User: I'm looking at a 63-residue minibinder against a bacterial RNA 2',3'-cyclic phosphodiesterase, and I want to learn what makes a better binder for this site.
Target sequence: MSSDNTTRLFFALWPDPATRKRLTALQHTFSGQPGRFNHPHDLHTTLVFLGPVEAERMECVIAAAERVSPHPFSLLLDRCETWKKPRILCCTPATTPPPLTQLVTELEKALSGCGFEPEKRRYTPHVTLARKVQAEAGGQLAQPFSWQVEGFVLAGSGGQGPGPRYRILKKWRADS
Starting binder sequence: MEDKEYLFKLKNGGKTIYIALIQLFAPNEEPDYYAYVQTEDYVYFYLISKEIFEYLIKELKKQ

Computed backbone of the complex, before any changes:
Amino acid sequence: MSSDNTTRLFFALWPDPATRKRLTALQHTFSGQPGRFNHPHDLHTTLVFLGPVEAERMECVIAAAERVSPHPFSLLLDRCETWKKPRILCCTPATTPPPLTQLVTELEKALSGCGFEPEKRRYTPHVTLARKVQAEAGGQLAQPFSWQVEGFVLAGSGGQGPGPRYRILKKWRADS
Amino acid sequence: MEDKEYLFKLKNGGKTIYIALIQLFAPNEEPDYYAYVQTEDYVYFYLISKEIFEYLIKELKKQ
């Protein structure tokens, strides 16, 4: 019996090409300070983190996501801040859209039927730009931009190396 | 249309340096070009011109 049959999974919002360009340009404005900047194709907003998931549980996870009916929404990214405890630089919205909160709540409810407990902390959407940051950064963006969210994905954490760390395993579109 | 990425691994005195040359595409926008250089401790991230992007690909393929 092997525990190697697990995949680290999470549900997330994944940026469209234009949003990815905006997030990457924002990352670059901080590139003069020490940090481990995320690859442009790893930029995302986590909805629900699942951790290691056994292959036998995958059907339940996918079926749970199928029961969620997301609505499209605009996520205004208008702030950057440093979270000192995990030492990350992130981009955040000042306001969490109610459809985003609803999506997270519905996903957590559906996933509880698969044995995944809801997160107890308040959901705080963000995009991690860099890790291992030392300097404080923060404040209102000079050029806020909107991310038009039209769905969500199931992503897996993967290998080491120079390319992106995450792979999209399945996508769900909003307002089908 | 999709993004382009070229990955290179360089060895220098027992240390490994990874270079990613990345083109970010979006409809109705000019592409952006970046050089992403990962060393042992840090990631360096440079906005570069299309001309430098193409030059670096050509030079690094000679490895």
How does the starting design sit?

Model: It lays its strands and loops across a target surface made of helix residues from Pro17 to His28 and loop residues around Pro34 to His41, with Pro162 and Gly163 at one edge. The binder's Asp3, Glu29 and Glu30 face the target's basic residues Arg20, Lys21 and Arg22. Its Ile22, Leu24, Tyr34, Tyr36 and Phe45 cover the middle, from Thr24 and His28 to His39 and Pro40. The structures and the binding outcomes here are all model predictions, so experiments could show something different.

User: Take L7A with V43A as the first mutant. What do those residues do?

Model: Leu7, on strand 1, rests against the target's Gly163. Val43, on strand 4, pairs backbone to backbone with Gly35 and lies against Arg36. The double mutant is a better predicted binder, so it becomes the parent. Ala7 has no steady target contact, while Ala43 keeps the pairing and extends it to Phe37. Nearby, the backbones of Thr39 and Glu40 now hydrogen-bond to Arg36. The smaller side chain at 43 may allow a closer fit, though the two mutations can't be separated.

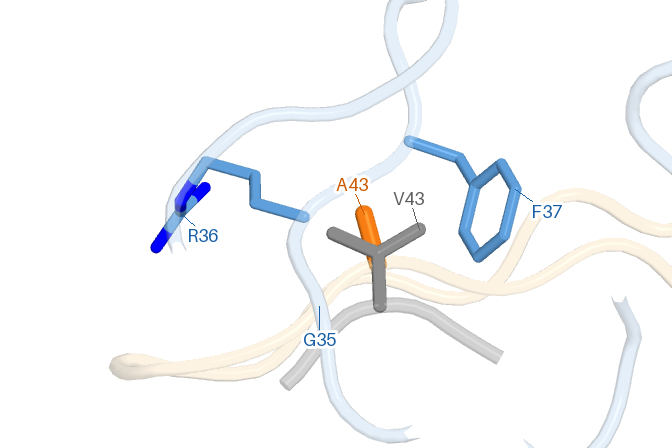
V43A beside the target's Gly35, Arg36 and Phe37, with the old side chain in gray, the new one in orange and the target in blue. The close-ups each come from a single predicted structure, whose polar contacts are dashed; some don't hold up in repeat predictions, and the text doesn't count them.

User: On that parent, what about D3H, E40D and Y42M together?

Model: Asp3 forms a salt bridge with the target's Arg20 and a hydrogen bond to His41. Glu40 uses its backbone to hydrogen-bond to Arg36, and Tyr42 covers Pro34 and Gly35. Predicted binding is reduced, and the parent stays. His3 touches only His41, Met42 loses Pro34, and Asp40 keeps its backbone bond. Losing a negative charge opposite Arg20 probably hurts, but Y42M may contribute too.

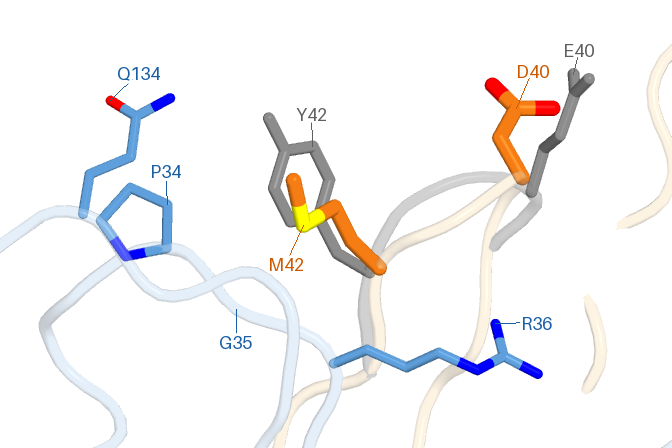
Y42M and E40D near the target's Pro34, Gly35, Arg36 and Gln134.

User: And E5N, Y34T and Y46H?

Model: Glu5 hydrogen-bonds to the target's His39 and lies against it. Tyr34, on strand 3, covers Thr24 and His28, and Tyr46 only grazes His28. This mutant comes out far behind in the prediction, so the parent is unchanged. Asn5 keeps the hydrogen bond but not the packing. Thr34 reaches His28, with a hydrogen bond, but no longer Thr24. His46 grazes as before. Threonine is much smaller than tyrosine, which likely leaves surface uncovered.

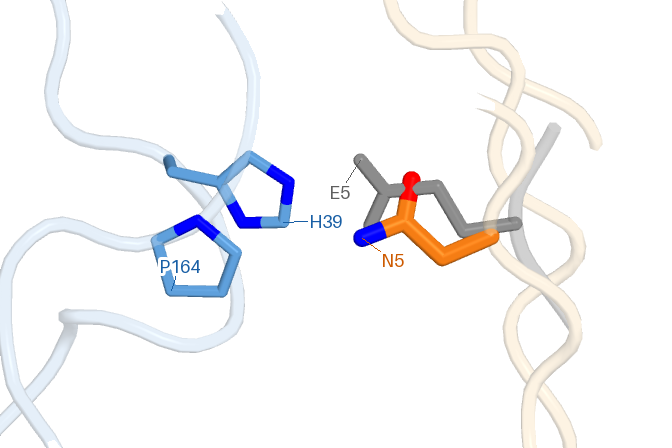
E5N near the target's His39 and Pro164.

User: Suppose position 34 becomes leucine, as Y34L, alongside E29Y.

Model: In the parent, Glu29 makes a salt bridge with the target's Lys21, and Tyr34 sits on Thr24 and His28. The mutant is a much poorer predicted binder and is dropped. Tyr29 still leans on Lys21 but has no charge to pair with it. Leu34 turns to Pro40, giving up both of tyrosine's partners. The lost charge pairing is a plausible cause, though Y34L could matter as much.

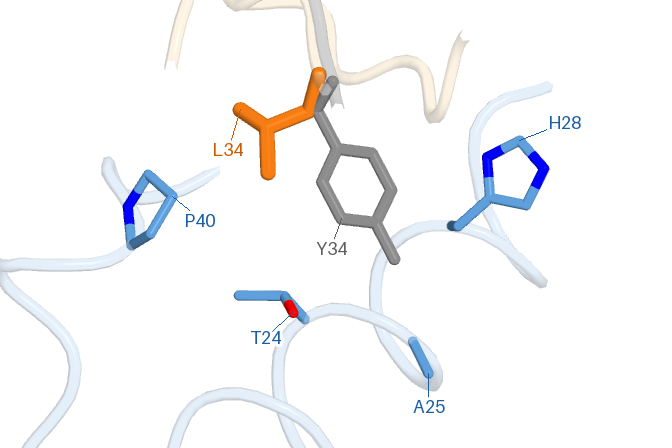
Y34L near the target's Thr24, Ala25, His28 and Pro40.

User: What happens with Y18T plus A26Y?

Model: The binder's Tyr18 rests on the target's Pro162, and its Ala26 nestles against the target's Ala18 and Lys21. Predicted binding is greatly reduced, and the parent stays. Thr18 still reaches Pro162. Tyr26 holds Lys21 but loses Ala18, while Leu24, Glu30 and Asp32 all lose contacts with Lys21. A bulky ring in place of alanine may crowd that patch.

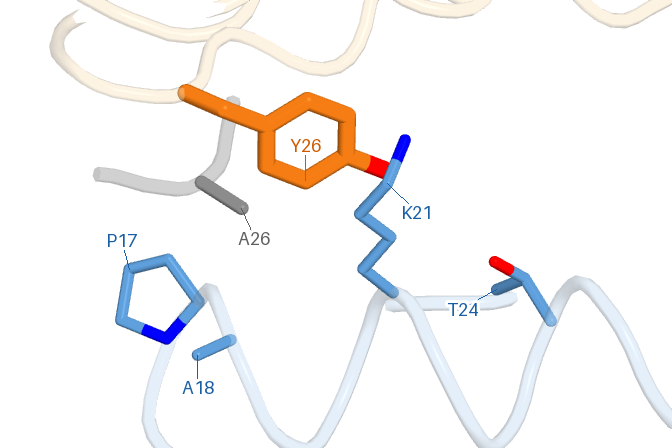
A26Y near the target's Pro17, Ala18, Lys21 and Thr24.

User: Now E30R, Y34M and T39Q.

Model: Glu30 and Thr39 both hydrogen-bond through their backbones, to the target's Lys21 and Arg36 respectively, and Tyr34 covers Thr24 and His28. The mutant comes out behind in the prediction, so the parent holds. Arg30 keeps its backbone bond. Met34 shifts to Pro40, and Gln39 loses steady contact, as does the Glu40 backbone with Arg36. Methionine has no aromatic ring to set against His28, which may be part of the loss.

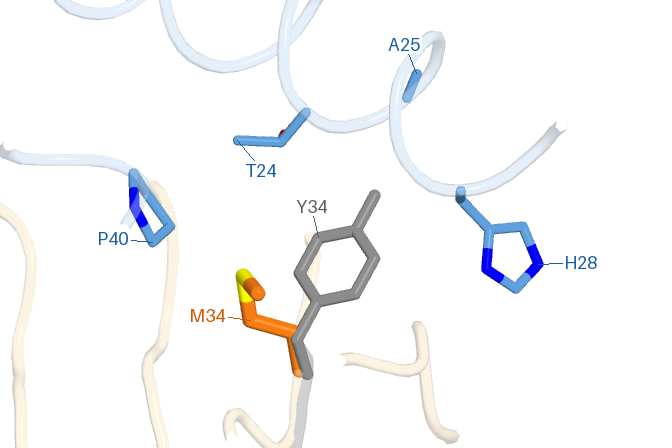
Y34M near the target's Thr24, Ala25, His28 and Pro40.

User: How about Y36K with Y42H?

Model: Tyr36, on strand 3, is a busy residue: its side chain hydrogen-bonds to the backbone of the target's Phe37 and His39 and lies along Phe37, Asn38 and His39. Tyr42 covers Pro34 and Gly35. This is a much poorer predicted binder, and the parent stays. Lys36 merely grazes the loop, and His42 keeps Pro34 alone. Lysine has no aromatic ring to cover this stretch, a likely reason for the drop.

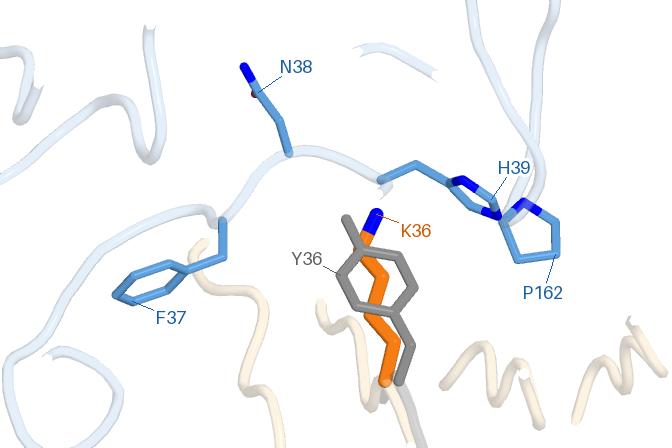
Y36K near the target's Phe37, Asn38, His39 and Pro162.

User: And E5Q combined with E29R?

Model: Glu5 bonds to and packs against the target's His39, while Glu29 pairs its charge with Lys21. Predicted binding falls a long way, leaving the parent in place. Gln5 keeps both kinds of contact with His39, but Arg29 hardly meets Lys21. Two positive side chains repel, so E29R is the likelier problem, though the pair doesn't prove it.

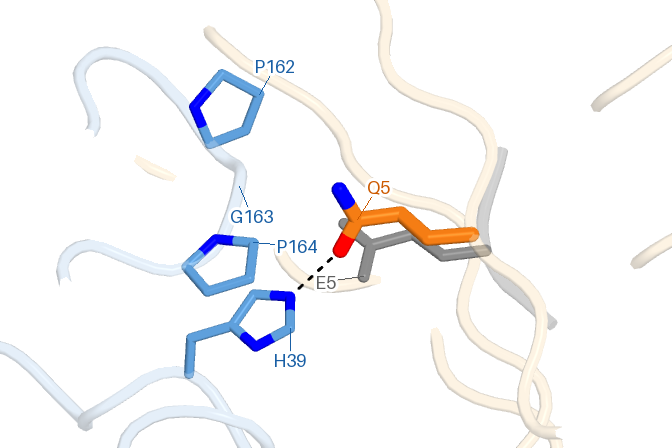
E5Q near the target's His39, Pro162, Gly163 and Pro164.

User: Then E29R together with Y36K?

Model: Those replace the salt bridge to the target's Lys21 and the tyrosine lying along Phe37 to His39. The mutant is far behind the parent, which is kept. The model doesn't settle on a reliable placement, so new contacts can't be read. Losing the negative charge at 29 and the ring at 36 together may leave too little to hold the binder in place.

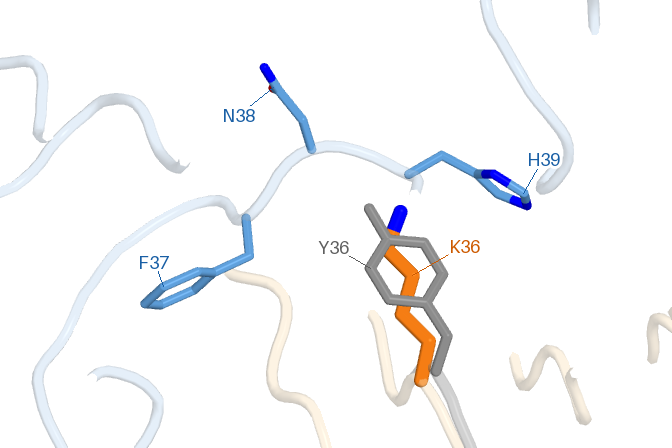
Y36K near the target's Phe37, Asn38 and His39.

User: What about F25V, N28G and L47K?

Model: Phe25, in a loop, only skims the target's Pro17 and Lys21. Asn28 has no steady contact, and Leu47, on strand 4, rests on the target's His28. Predicted binding is improved, and this triple mutant becomes the parent. Val25 skims the same residues, Gly28 touches nothing steadily, and Lys47 still rests on His28. Glu29 gains packing against Lys21 while Asp32 loses it. These contacts don't explain the gain, and no single mutation can claim it.

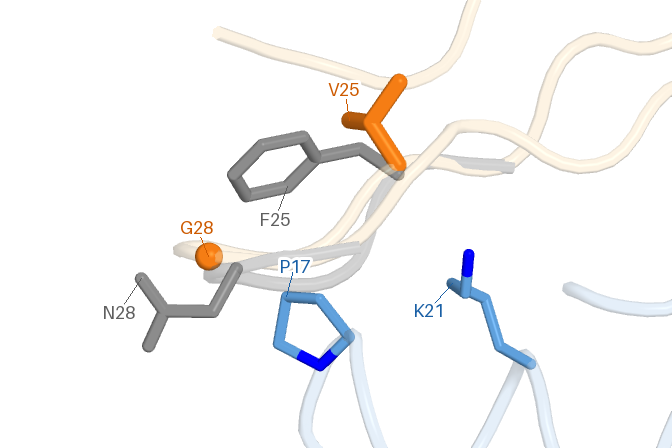
F25V and N28G near the target's Pro17 and Lys21.

User: On the new parent, consider Q38E, Y42G and F45L.

Model: Gln38 lies against the target's Arg36, Tyr42 against Pro34 and Gly35, and Phe45 spreads over Thr24, Gln27, His28, Phe37 and Pro40. Predicted binding is essentially unchanged, so the parent stays. Glu38 gains salt bridges with Arg36 and Arg165, plus contacts with Pro162 and Gly163. Gly42 retains only faint contact, and Leu45 keeps just Gln27 and Pro40. The new charge pairing may offset the lost packing.

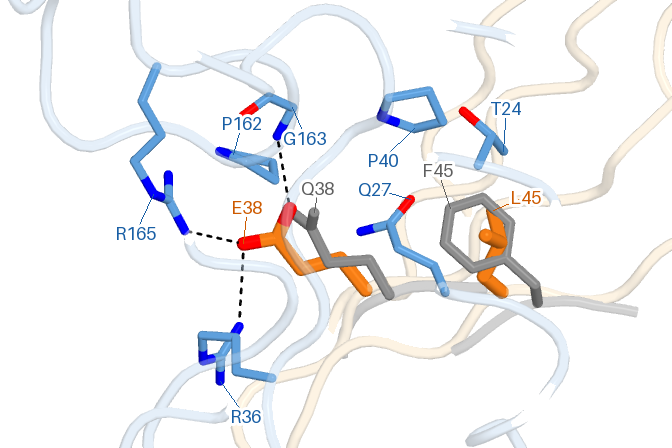
F45L and Q38E near the target's Thr24, Gln27, Arg36, Pro40, Pro162, Gly163 and Arg165.

User: Does E5D with Y34H change much?

Model: Glu5 bonds to and packs on the target's His39, and Tyr34 covers Thr24 and His28. The answer is yes: it is a much poorer predicted binder, and the parent remains. Asp5 keeps the hydrogen bond without the packing. His34 holds both partners and even adds a hydrogen bond to His28, but Ala26 and Glu29 lose packing on Lys21. Aspartate's shorter side chain may be one cause; the contacts at 34 alone don't explain the fall.

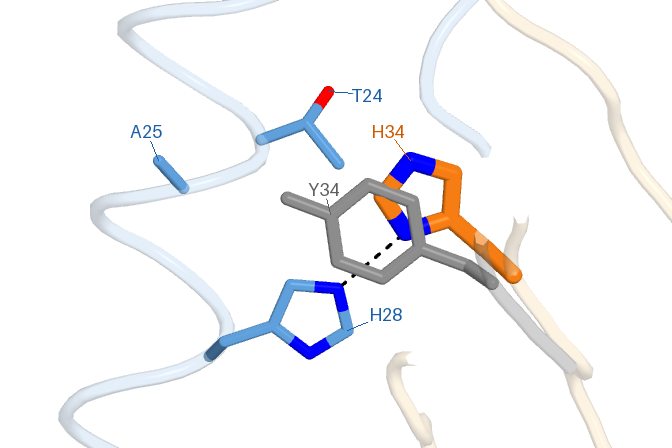
Y34H near the target's Thr24, Ala25 and His28.

User: Let's try Y36L and A43Q.

Model: Tyr36 bonds to and lies along the target's Phe37 to His39 stretch, and Ala43 pairs its backbone with Gly35 and Phe37. The mutant is a poorer predicted binder, so the parent is kept. Leu36 just brushes Phe37. Gln43 reaches Arg36 and Phe37 with its side chain, but the backbone pairing is gone. Leucine has no polar group to replace tyrosine's hydrogen bonds, which probably counts against it.

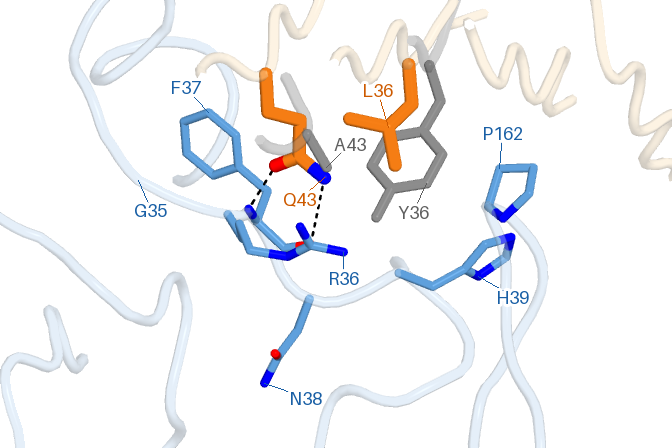
A43Q and Y36L near the target's Gly35, Arg36, Phe37, Asn38, His39 and Pro162.

User: And L24V with Y36Q?

Model: Leu24, on strand 2, fits against the target's Lys21, Thr24 and Pro40, and Tyr36 plays the role already described. Predicted binding drops sharply, and the parent stays. Val24 loses Pro40. Gln36 touches Phe37 and hydrogen-bonds to the backbone of Asn38, but misses His39. Glutamine can hydrogen-bond but has no ring, so it likely replaces only part of tyrosine's role.

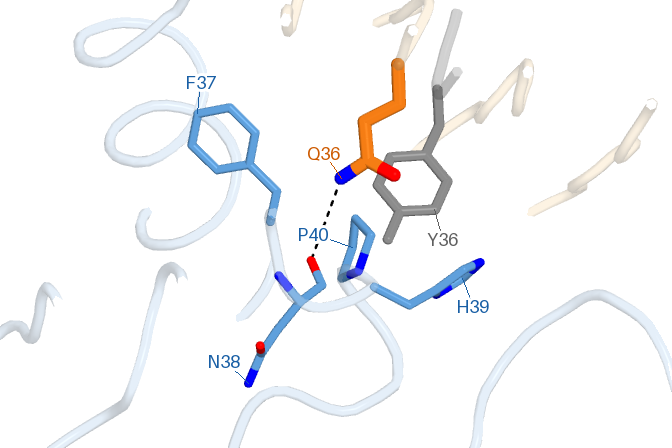
Y36Q near the target's Phe37, Asn38, His39 and Pro40.

User: What do Y18F and I22S do?

Model: Tyr18 rests on the target's Pro162 and Gly163, and Ile22 on His39 and Pro40. The mutant lands far behind the parent, which is retained. Phe18 keeps Pro162 only, and Ser22 scarcely meets its old partners. Tyr36 also loses contacts with Asn38 and His39. Serine is small and polar, probably a weak stand-in for isoleucine here.

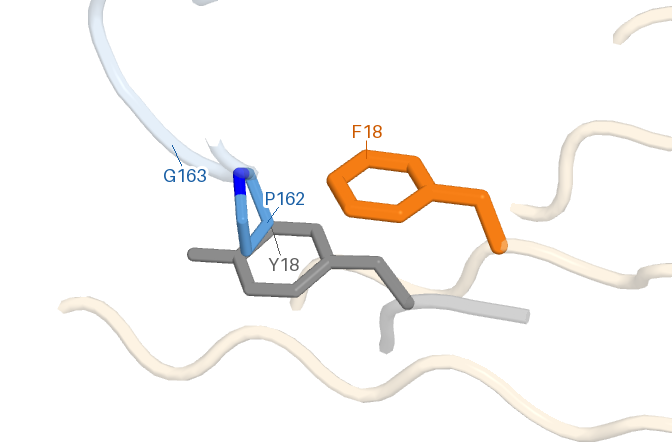
Y18F near the target's Pro162 and Gly163.

User: Would a larger side chain at 24 matter, as in L24F with E40D?

Model: Leu24 already meets the target's Lys21, Thr24 and Pro40, and Glu40 bonds to Arg36 through its backbone. This is a much poorer predicted binder, so the parent stands. Phe24 keeps all three partners and adds Arg20, and Asp40 keeps its bond. But Asp3 loses His41, and Glu5 loses its packing on His39. The bulkier ring may push these neighbors out of place.

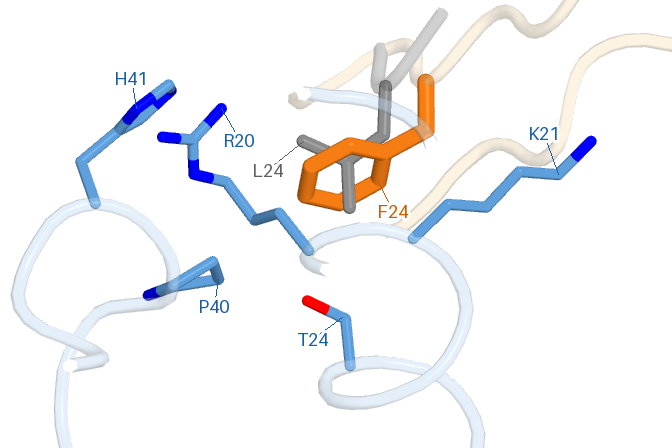
L24F near the target's Arg20, Lys21, Thr24, Pro40 and His41.

User: Then L24P, E29K and D41N.

Model: Leu24 has the three partners just named, Glu29 forms salt bridges with the target's Lys21 and Arg22, and Asp41 only grazes Arg36 and Lys132. Predicted binding is greatly reduced, and the parent is kept. Pro24 holds Lys21 alone, Lys29 hardly meets it, and Asn41 grazes as before. Putting a positive charge at 29 near Lys21 and Arg22 is likely unfavorable, though L24P may do harm as well.

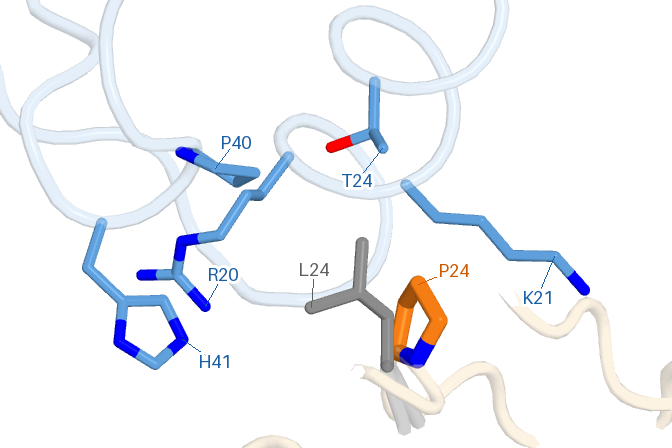
L24P near the target's Arg20, Lys21, Thr24, Pro40 and His41.

User: And E5Y with L24K?

Model: Glu5 serves the target's His39, and Leu24 serves Lys21, Thr24 and Pro40. The mutant is far behind in the prediction, leaving the parent in place. Its modelled position is too uncertain to read contacts from. Lysine at 24 would bring positive charge toward a basic patch, a possible but unproven reason.

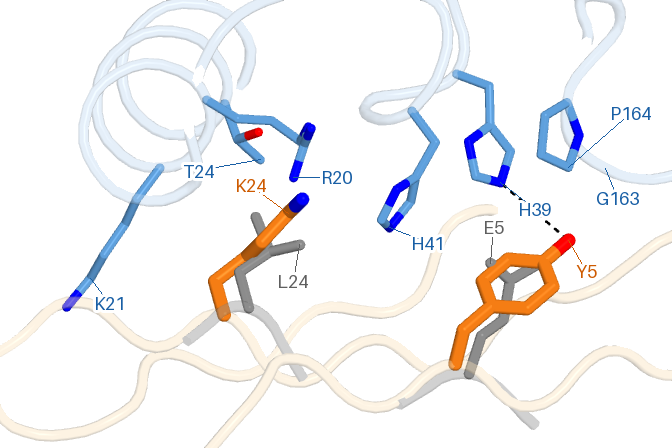
L24K and E5Y near the target's Arg20, Lys21, Thr24, His39, His41, Gly163 and Pro164.

User: So which design is best overall?

Model: The parent that carries L7A, V43A, F25V, N28G and L47K. It is a better predicted binder than the starting design, and its modelled interface is confident.
Best binder sequence: MEDKEYAFKLKNGGKTIYIALIQLVAPGEEPDYYAYVQTEDYAYFYKISKEIFEYLIKELKKQ

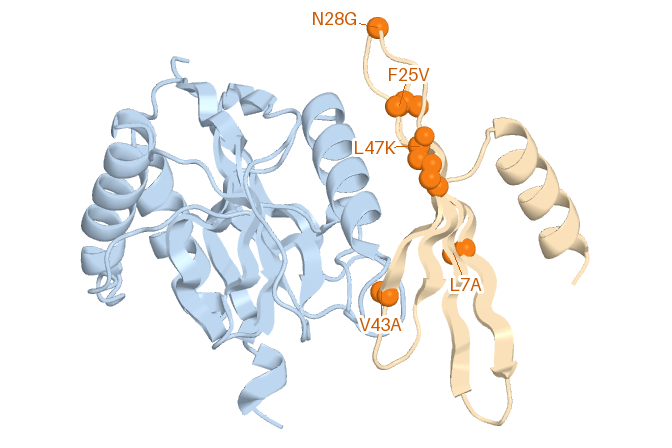
The whole complex, with the target in pale blue, the binder in pale orange and the side chains that differ from the start as orange spheres.

User: What does this target want from a binder?

Model: The predictions favor acidic side chains facing the basic patch: glutamate at 29 for Lys21 and Arg22, and probably aspartate at 3 for Arg20. Every replacement tried at 29, whether tyrosine, arginine or lysine, sits in a much poorer mutant. Glutamate at 5 also looks worth keeping beside His39.

They favor tyrosine at 34, over Thr24 and His28, and at 36, where it combines a ring with hydrogen bonds along Phe37 to His39. Leucine at 24 and isoleucine at 22 suit the greasy contacts near Pro40. At 24, smaller, larger, rigid and charged replacements all appear in much poorer mutants.

There is more freedom elsewhere. Alanine is accepted at 7 and 43, and lysine at 47. Glutamate at 38 may help offset trimming at 42 and 45.

What to avoid is positive charge at 29, probably bulk at 26, and loss of the rings at 34 and 36. Since every mutant combined mutations, these are leanings rather than proven effects of single residues.